# Varying a helical minibinder against 7,8-dihydroneopterin aldolase

This site on 7,8-dihydroneopterin aldolase from Chloroflexota poses a mixed chemical problem. Strands and loops offer small nonpolar surfaces, while the neighboring helix presents hydroxyls and charges of both signs, which are costly to bury without partners. All structures and binding changes here are computational predictions, not observations.

Target: MDKIIISDLQTTGIIGVKHPERDKPQILFINLTLFLDLRKAGVSDSIADTVNYATIARTVSEQVSNTQYHTVEALAEHLSKYLLTSFPLEAVRIRVEKPKKVSNTARVGVEIFRRKSAR

Starting binder: STPKEDAGLSPAQRRQKRRNEPIELRLLYVVMYLNRKLSEAAKRGDQRMQQIVWDMIERTEAALNAL

Predicted complex (target, then binder):
């Protein structure tokens, strides 16, 4: 199935359970794979559209900054539902990562796959 | 570096990280504010303001990346 890929989208949000993490924005890295029929959906015409990349990036950035989930799992779930309801997508794969600044690991996070409901 | 930090940051890297933290945090709050303004503009259908605010977000993120 055809797909749109948005790699390493930098966003800003508050994620965490405890202070100070809860009170402090951080950079979150989002990687998206958006599954849709690029020929049949007329995506090229309306993408004149073309840009639905920029619209999707803006939408994700807004949602990351305007929500305050406790976990990256909950944020990823929210973003998947929001994208599936807002755009004519068959499925989404979303990876949400936060930096881990003081360890040997550059980033930690989750990746999920969600499909719109059959029918 | 501290005695517990064999593979960690050097003293110079720790000093640079501390110097950048107030600036980094300030820019992150700016991005949060701008995303609220972007959402407000989107709700009222103000496409011109959406573009202006998005350009400001991109510039602010570029400043973050340069730290």
């Amino acid at each position: 199935m055809d797909k749109i890929i948005i790699s390493d989208l930098q966003t800003t949000g508050i994620i965490g359970v405890k202070h100070p993490e809860r009170d402090k924005p951080q950079i979150l890295f989002i990687n998206l794979t958006l599954f849709l029929d690029l020929r049949k959906a007329g995506v090229s015409d309306s993408i004149a559209d073309t840009v639905n990349y920029a619209t999707i990036a803006r939408t994700v950035s807004e949602q990351v900054s305007n929500t305050q989930y406790h976990t990256v799992e909950a944020l990823a779930e929210h973003l998947s539902k929001y994208l599936l309801t807002s755009f004519p997508l068959e499925a989404v794969r979303i990876r949400v990562e936060k930096p881990k600044k003081v360890s040997n690991t550059a980033r930690v996070g989750v990746e999920i796959f969600r499909r719109k409901s059959a029918r | 570096s501290t005695p517990k930090e064999d593979a960690g940051l050097s003293p110079a890297q720790r000093r640079q990280k501390r110097r950048n933290e107030p600036i980094e945090l300030r820019l992150l709050y700016v991005v949060m504010y701008l995303n609220r303004k972007l959402s407000e503009a989107a709700k009222r259908g103000d496409q011109r303001m959406q573009q202006i605010v998005w350009d400001m977000i991109e510039r602010t993120e570029a400043a973050l990346n340069a730290l």

On the binder's first helix, L25, L28, Y29, V31 and M32 cover the patch around target T12 and P25, while N35, L38 and S39 meet the target helix. From the second helix, W54 rests against target R58 and S61, and N65 hydrogen-bonds to target Q10. Each trial changes the working design, the best binder so far.

## Trial 1: L to M at position 25, M to E at 32

The variant comes out far behind in the prediction and has no reliable pose. Binder M32 ordinarily nestles against target T12, G13, I14, P25 and S65, where burying a carboxylate is probably costly.

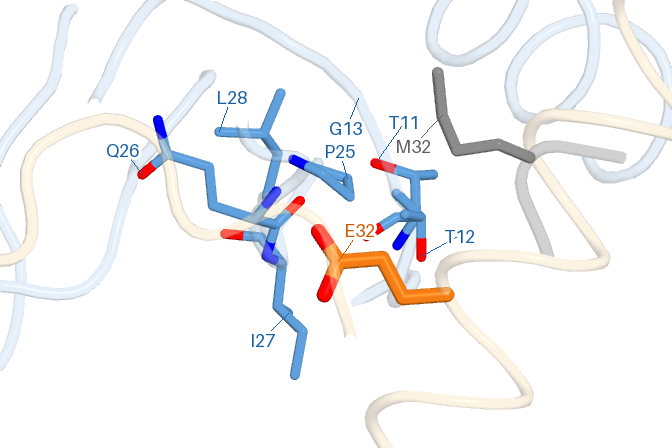
M to E at 32 (old side chain gray, new orange), overlaid on the earlier pose near target T12, G13 and P25 (blue). Here and below, any dashes link polar atoms that lie close in one sampled model; the description keeps to bonds found in a majority of the models.

## Trial 2: N to L at position 35, L to H at 38

This pair is predicted to be strongly deleterious, and its placement is uncertain. Binder N35 hydrogen-bonds to target S61, S65 and the E62 backbone. A leucine side chain cannot form such bonds, which may contribute.

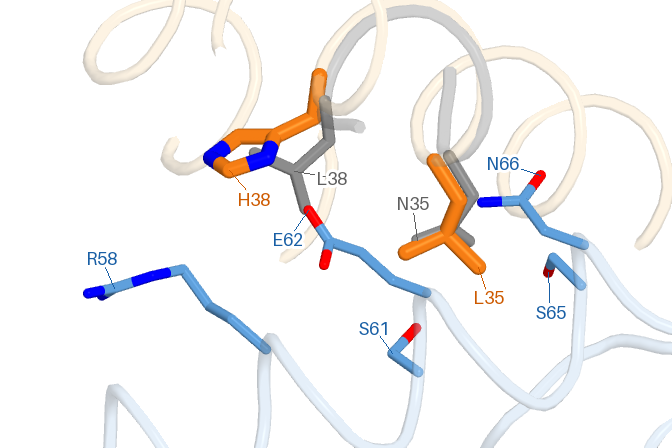
N to L at 35 and L to H at 38, overlaid on the earlier pose near target R58, S61 and S65.

## Trial 3: N to S at position 35, L to A at 38, W to F at 54, E to D at 61

The variant underperforms in silico. All four side chains shrink, plausibly loosening the fit around target R58 and S61, though no dependable pose confirms this.

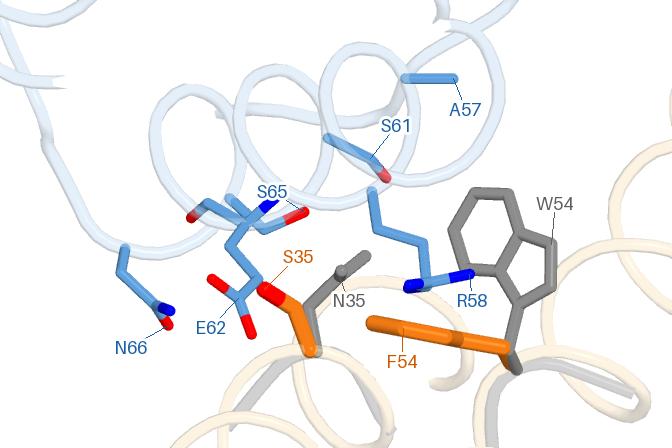
N to S at 35 and W to F at 54, overlaid on the earlier pose near target R58 and S61.

## Trial 4: V to L at position 31, N to I at 65

These changes are computed to be highly unfavorable, leaving the binding geometry unresolved. Leucine may crowd target T12, and isoleucine lacks the amide available for bonding to target Q10.

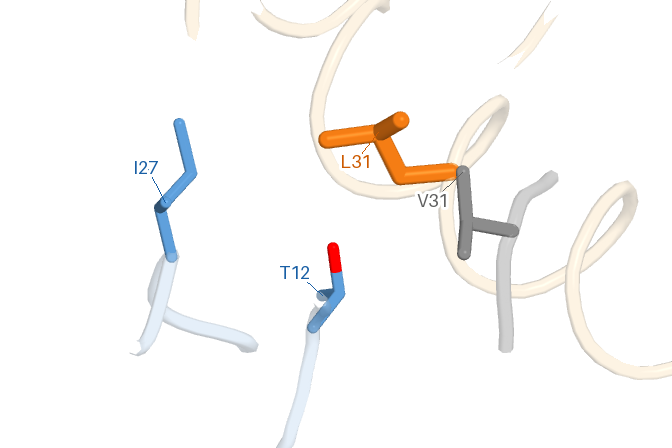
V to L at 31, with target T12 and I27.

## Trial 5: L to I at position 25, N to K at 35, L to H at 64, N to H at 65

The set is predicted to destabilize the complex greatly. New contacts cannot be assigned, but replacing both asparagines may disrupt hydrogen bonds to target S61, S65 and Q10.

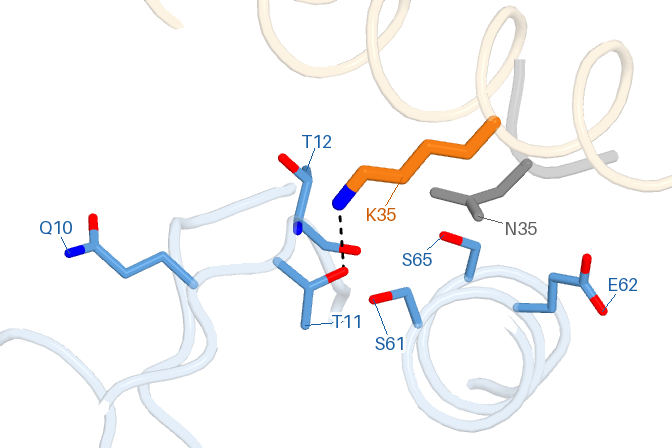
N to K at 35, with target S61, E62 and S65.

## Trial 6: L to I at position 25, R to Y at 36, L to R at 38, L to E at 64

This combination underperforms badly in silico and finds no convincing pose. Binder L38 lies against target R58, so an arginine there could introduce repulsion.

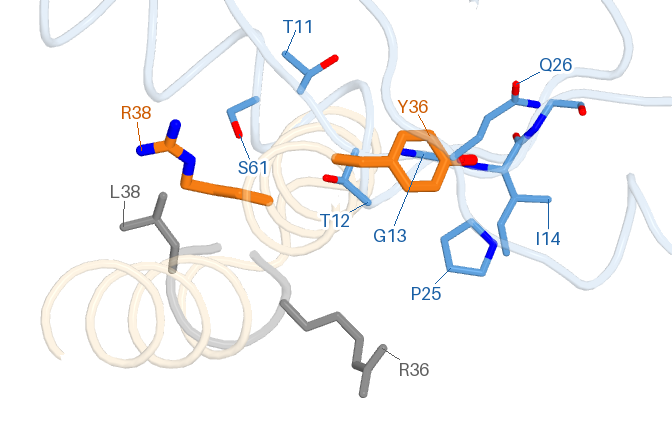
L to R at 38 and R to Y at 36, overlaid on the earlier pose near target T12, I14 and P25.

## Trial 7: L to Q at position 28, M to Y at 32, N to T at 35, L to H at 38

The prediction puts this variant far behind, without a trustworthy structure. Polar glutamine and bulky tyrosine may fit target T12 and P25 less well than leucine and flexible methionine.

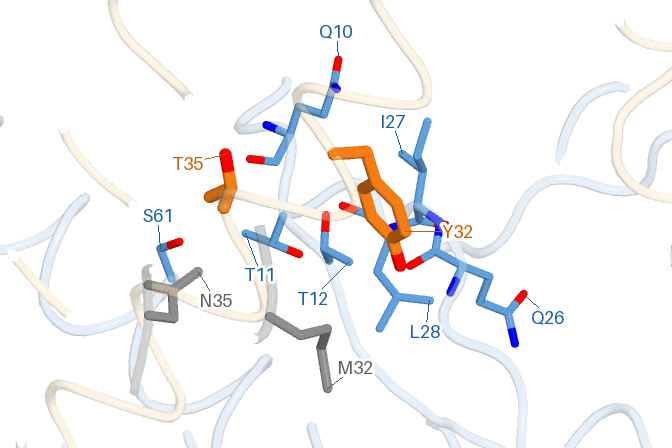
N to T at 35 and M to Y at 32, overlaid on the earlier pose near target T12 and S61.

## Trial 8: E to D at position 24, M to Q at 32, N to Q at 35, L to P at 64

The computed effect is very unfavorable, and the pose is unclear. Glutamine may be too polar for target I14 at position 32 and too long for the target serines at 35. Proline could also distort the second helix.

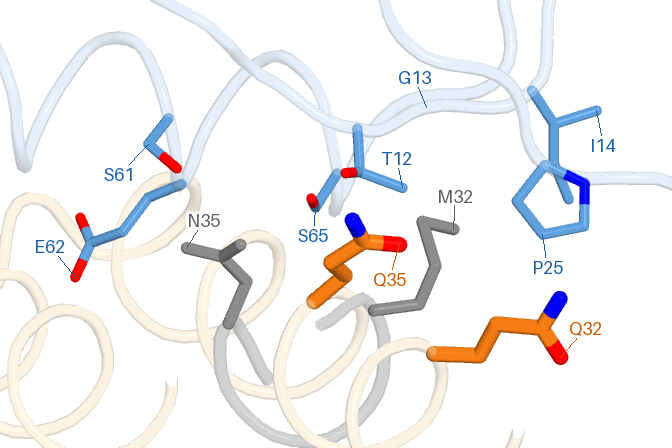
N to Q at 35 and M to Q at 32, with target I14, S61 and S65.

## Trial 9: Y to W at position 29, M to S at 32

Together these are predicted to be severely deleterious, with no reliable placement. Serine probably leaves methionine's space unfilled, while tryptophan may lose the hydrogen bond from binder Y29 to the target D23 backbone.

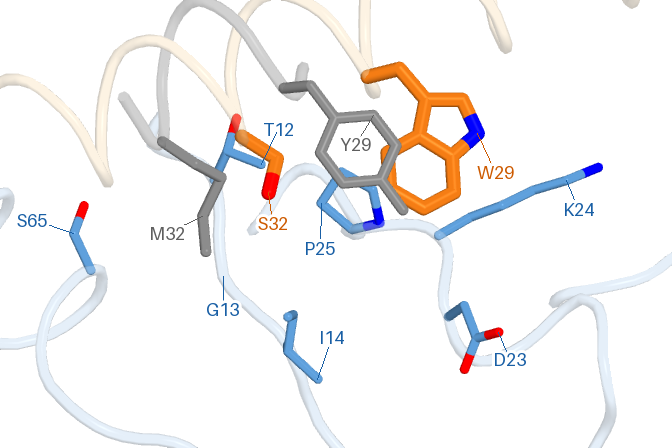
M to S at 32 and Y to W at 29, with target I14, D23 and P25.

## Trial 10: E to V at position 24, L to S at 28, V to Y at 31, L to D at 38

This variant falls far behind in the prediction. Its contacts are uncertain, but shrinking binder L28 while enlarging V31 could spoil their shared fit on target T12. The starting binder remains the working design.

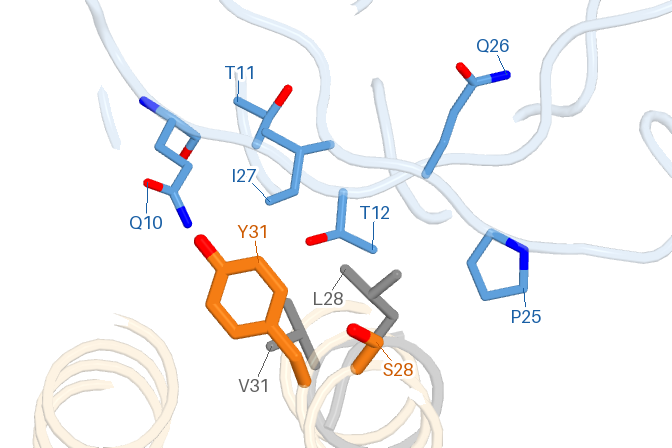
V to Y at 31 and L to S at 28, overlaid on the earlier pose near target T12 and P25.

## Trial 11: L to Y at position 38, A to R at 42

The pair is predicted to be beneficial, and both changes are kept. Binder A42 only grazes target E62, whereas the longer, positive arginine forms a salt bridge with it. Tyrosine keeps leucine's contact with target R58 and adds E62. These gains apparently outweigh losing the hydrogen bond between binder N65 and target Q10.

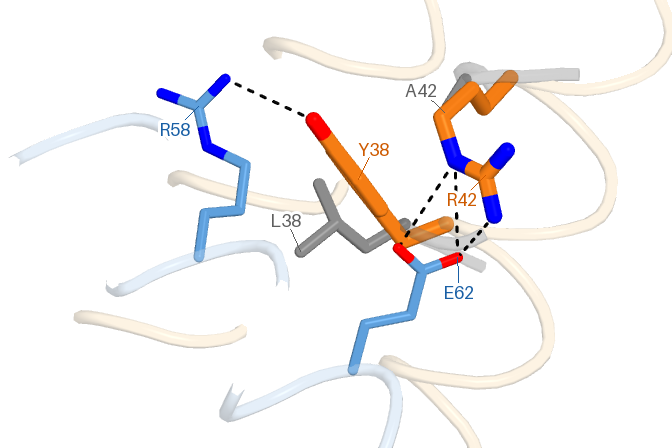
L to Y at 38 and A to R at 42, with target R58 and E62.

## Trial 12: K to Q at position 4, R to N at 42

The variant underperforms the new working design in silico and is dropped. Binder position 4 merely trades glancing contacts with target K101 and V102 for one with S103. The likelier cause is that short, neutral N42 loses the salt bridge to target E62.

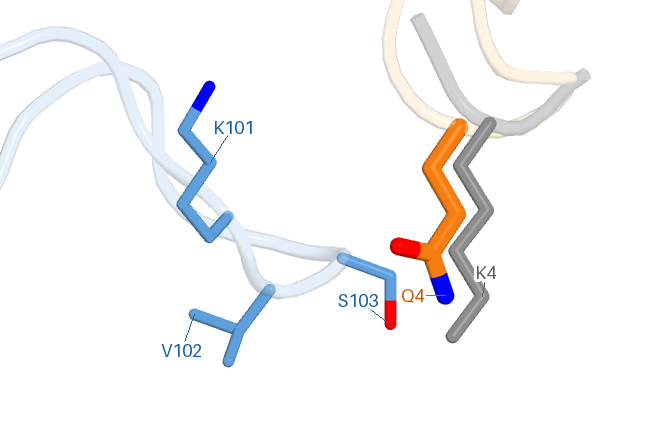
K to Q at 4, with the old binder overlaid on the new pose near target K101, V102 and S103.

## Trial 13: K to E at position 4, Y to L at 38, Q to D at 51, L to I at 64

This set comes out far ahead in the prediction and becomes the working design. Binder position 51, previously without a steady partner, now forms a salt bridge with target R58, and binder N35 recovers hydrogen bonds to target S61 and the E62 backbone. Binder L38 touches target E62 but not R58, I64 brushes target I27, and E4 makes no lasting contact. The new charge pair is a plausible explanation, although no variant isolates it.

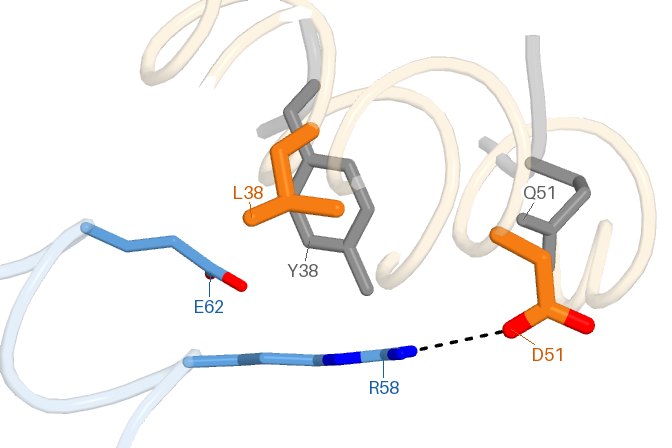
Y to L at 38 and Q to D at 51, with target R58 and E62.

## Trial 14: L to S at position 38, E to N at 61

These changes are predicted to stabilize the complex and are carried forward. Serine still touches target E62 and adds a hydrogen bond that leucine's side chain cannot offer, although binder R42 loses its packing there. Binder N61 settles against target Q10, which the glutamate only skims. Either change could be responsible.

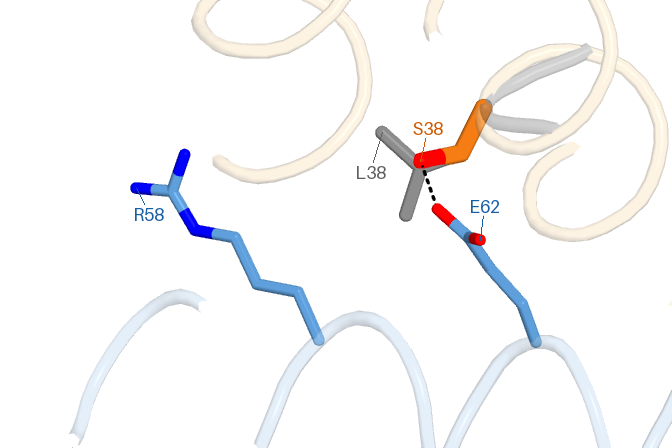
L to S at 38, with target R58 and E62.

## Trial 15: E to L at position 5, R to V at 36, S to E at 39, R to F at 42

The combination is computed to be strongly unfavorable and is discarded. Binder F42 cannot maintain the salt bridge to target E62, and L5 loses contact with target K101. Binder E39 gains hydrogen bonds to target Q63 and N66, but it places another negative charge beside E62, which probably adds to the cost.

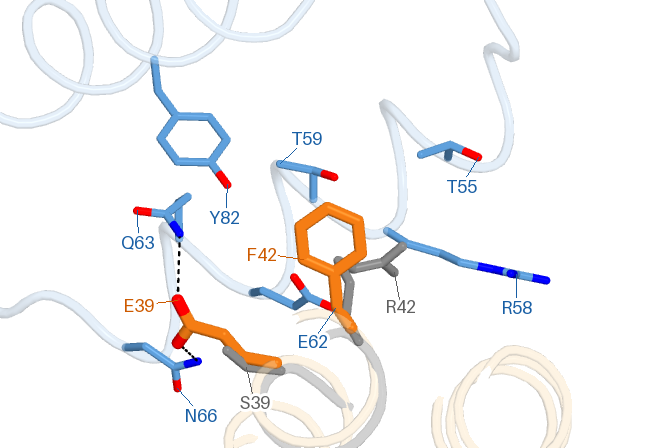
S to E at 39 and R to F at 42, with target E62, Q63 and N66.

## Trial 16: S to Y at position 39, R to H at 42

This variant comes out behind in the prediction, so the working design stands. Tyrosine preserves serine's contact with target E62, but histidine, shorter than arginine and mostly neutral, loses the salt bridge and the contact with target T59. That likely matters, though binder M32 also slips away from target G13.

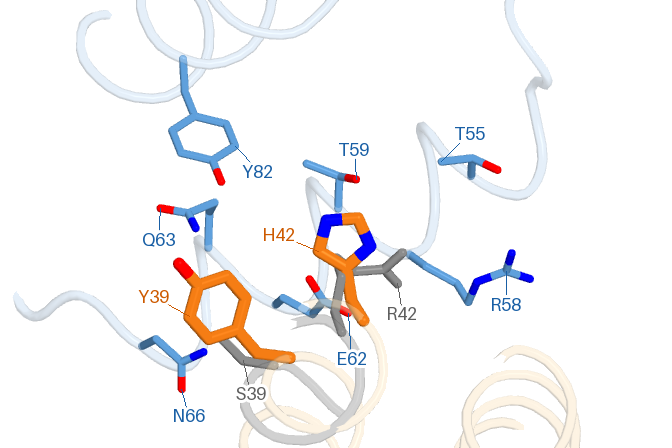
S to Y at 39 and R to H at 42, with target T59 and E62.

## What this target wants from a binder

The best design is that of trial 14, which far outperforms the start in silico. It carries E4, S38, R42, D51, N61 and I64.

Final binder: STPEEDAGLSPAQRRQKRRNEPIELRLLYVVMYLNRKSSEARKRGDQRMQDIVWDMIERTNAAINAL

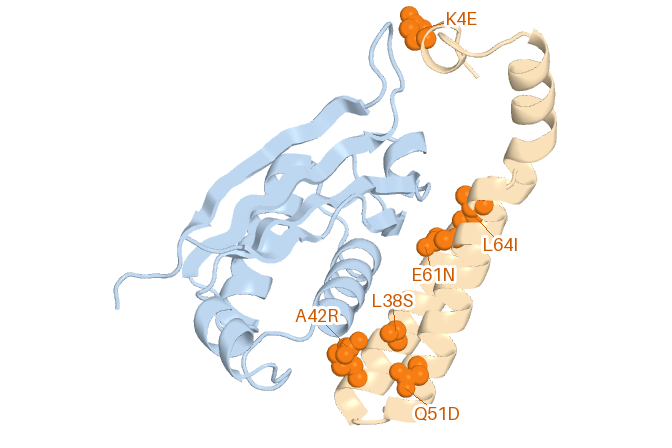
The final complex, with the target pale blue, the binder pale orange and side chains that differ from the start as orange spheres.

Because changes always come in groups, the preferences at single positions are inferences. The predictions favor nonpolar binder side chains at 25, 28, 31 and 32 over the target's T12 and P25 patch, with Y29 bonding to the target D23 backbone.

Along the target helix, they favor matched polar partners: binder N35 for target S61 and S65, a small hydroxyl at 38 and arginine at 42 for target E62, and a carboxylate at 51 for target R58. Binder W54 adds broad packing on that helix, while N61 and N65 meet target Q10, with the N65 hydrogen bond present again in the final model.

The predictions argue against polar or bulky replacements on the nonpolar patch, against replacing binder N35, and against giving up binder R42, especially while adding an acid beside target E62.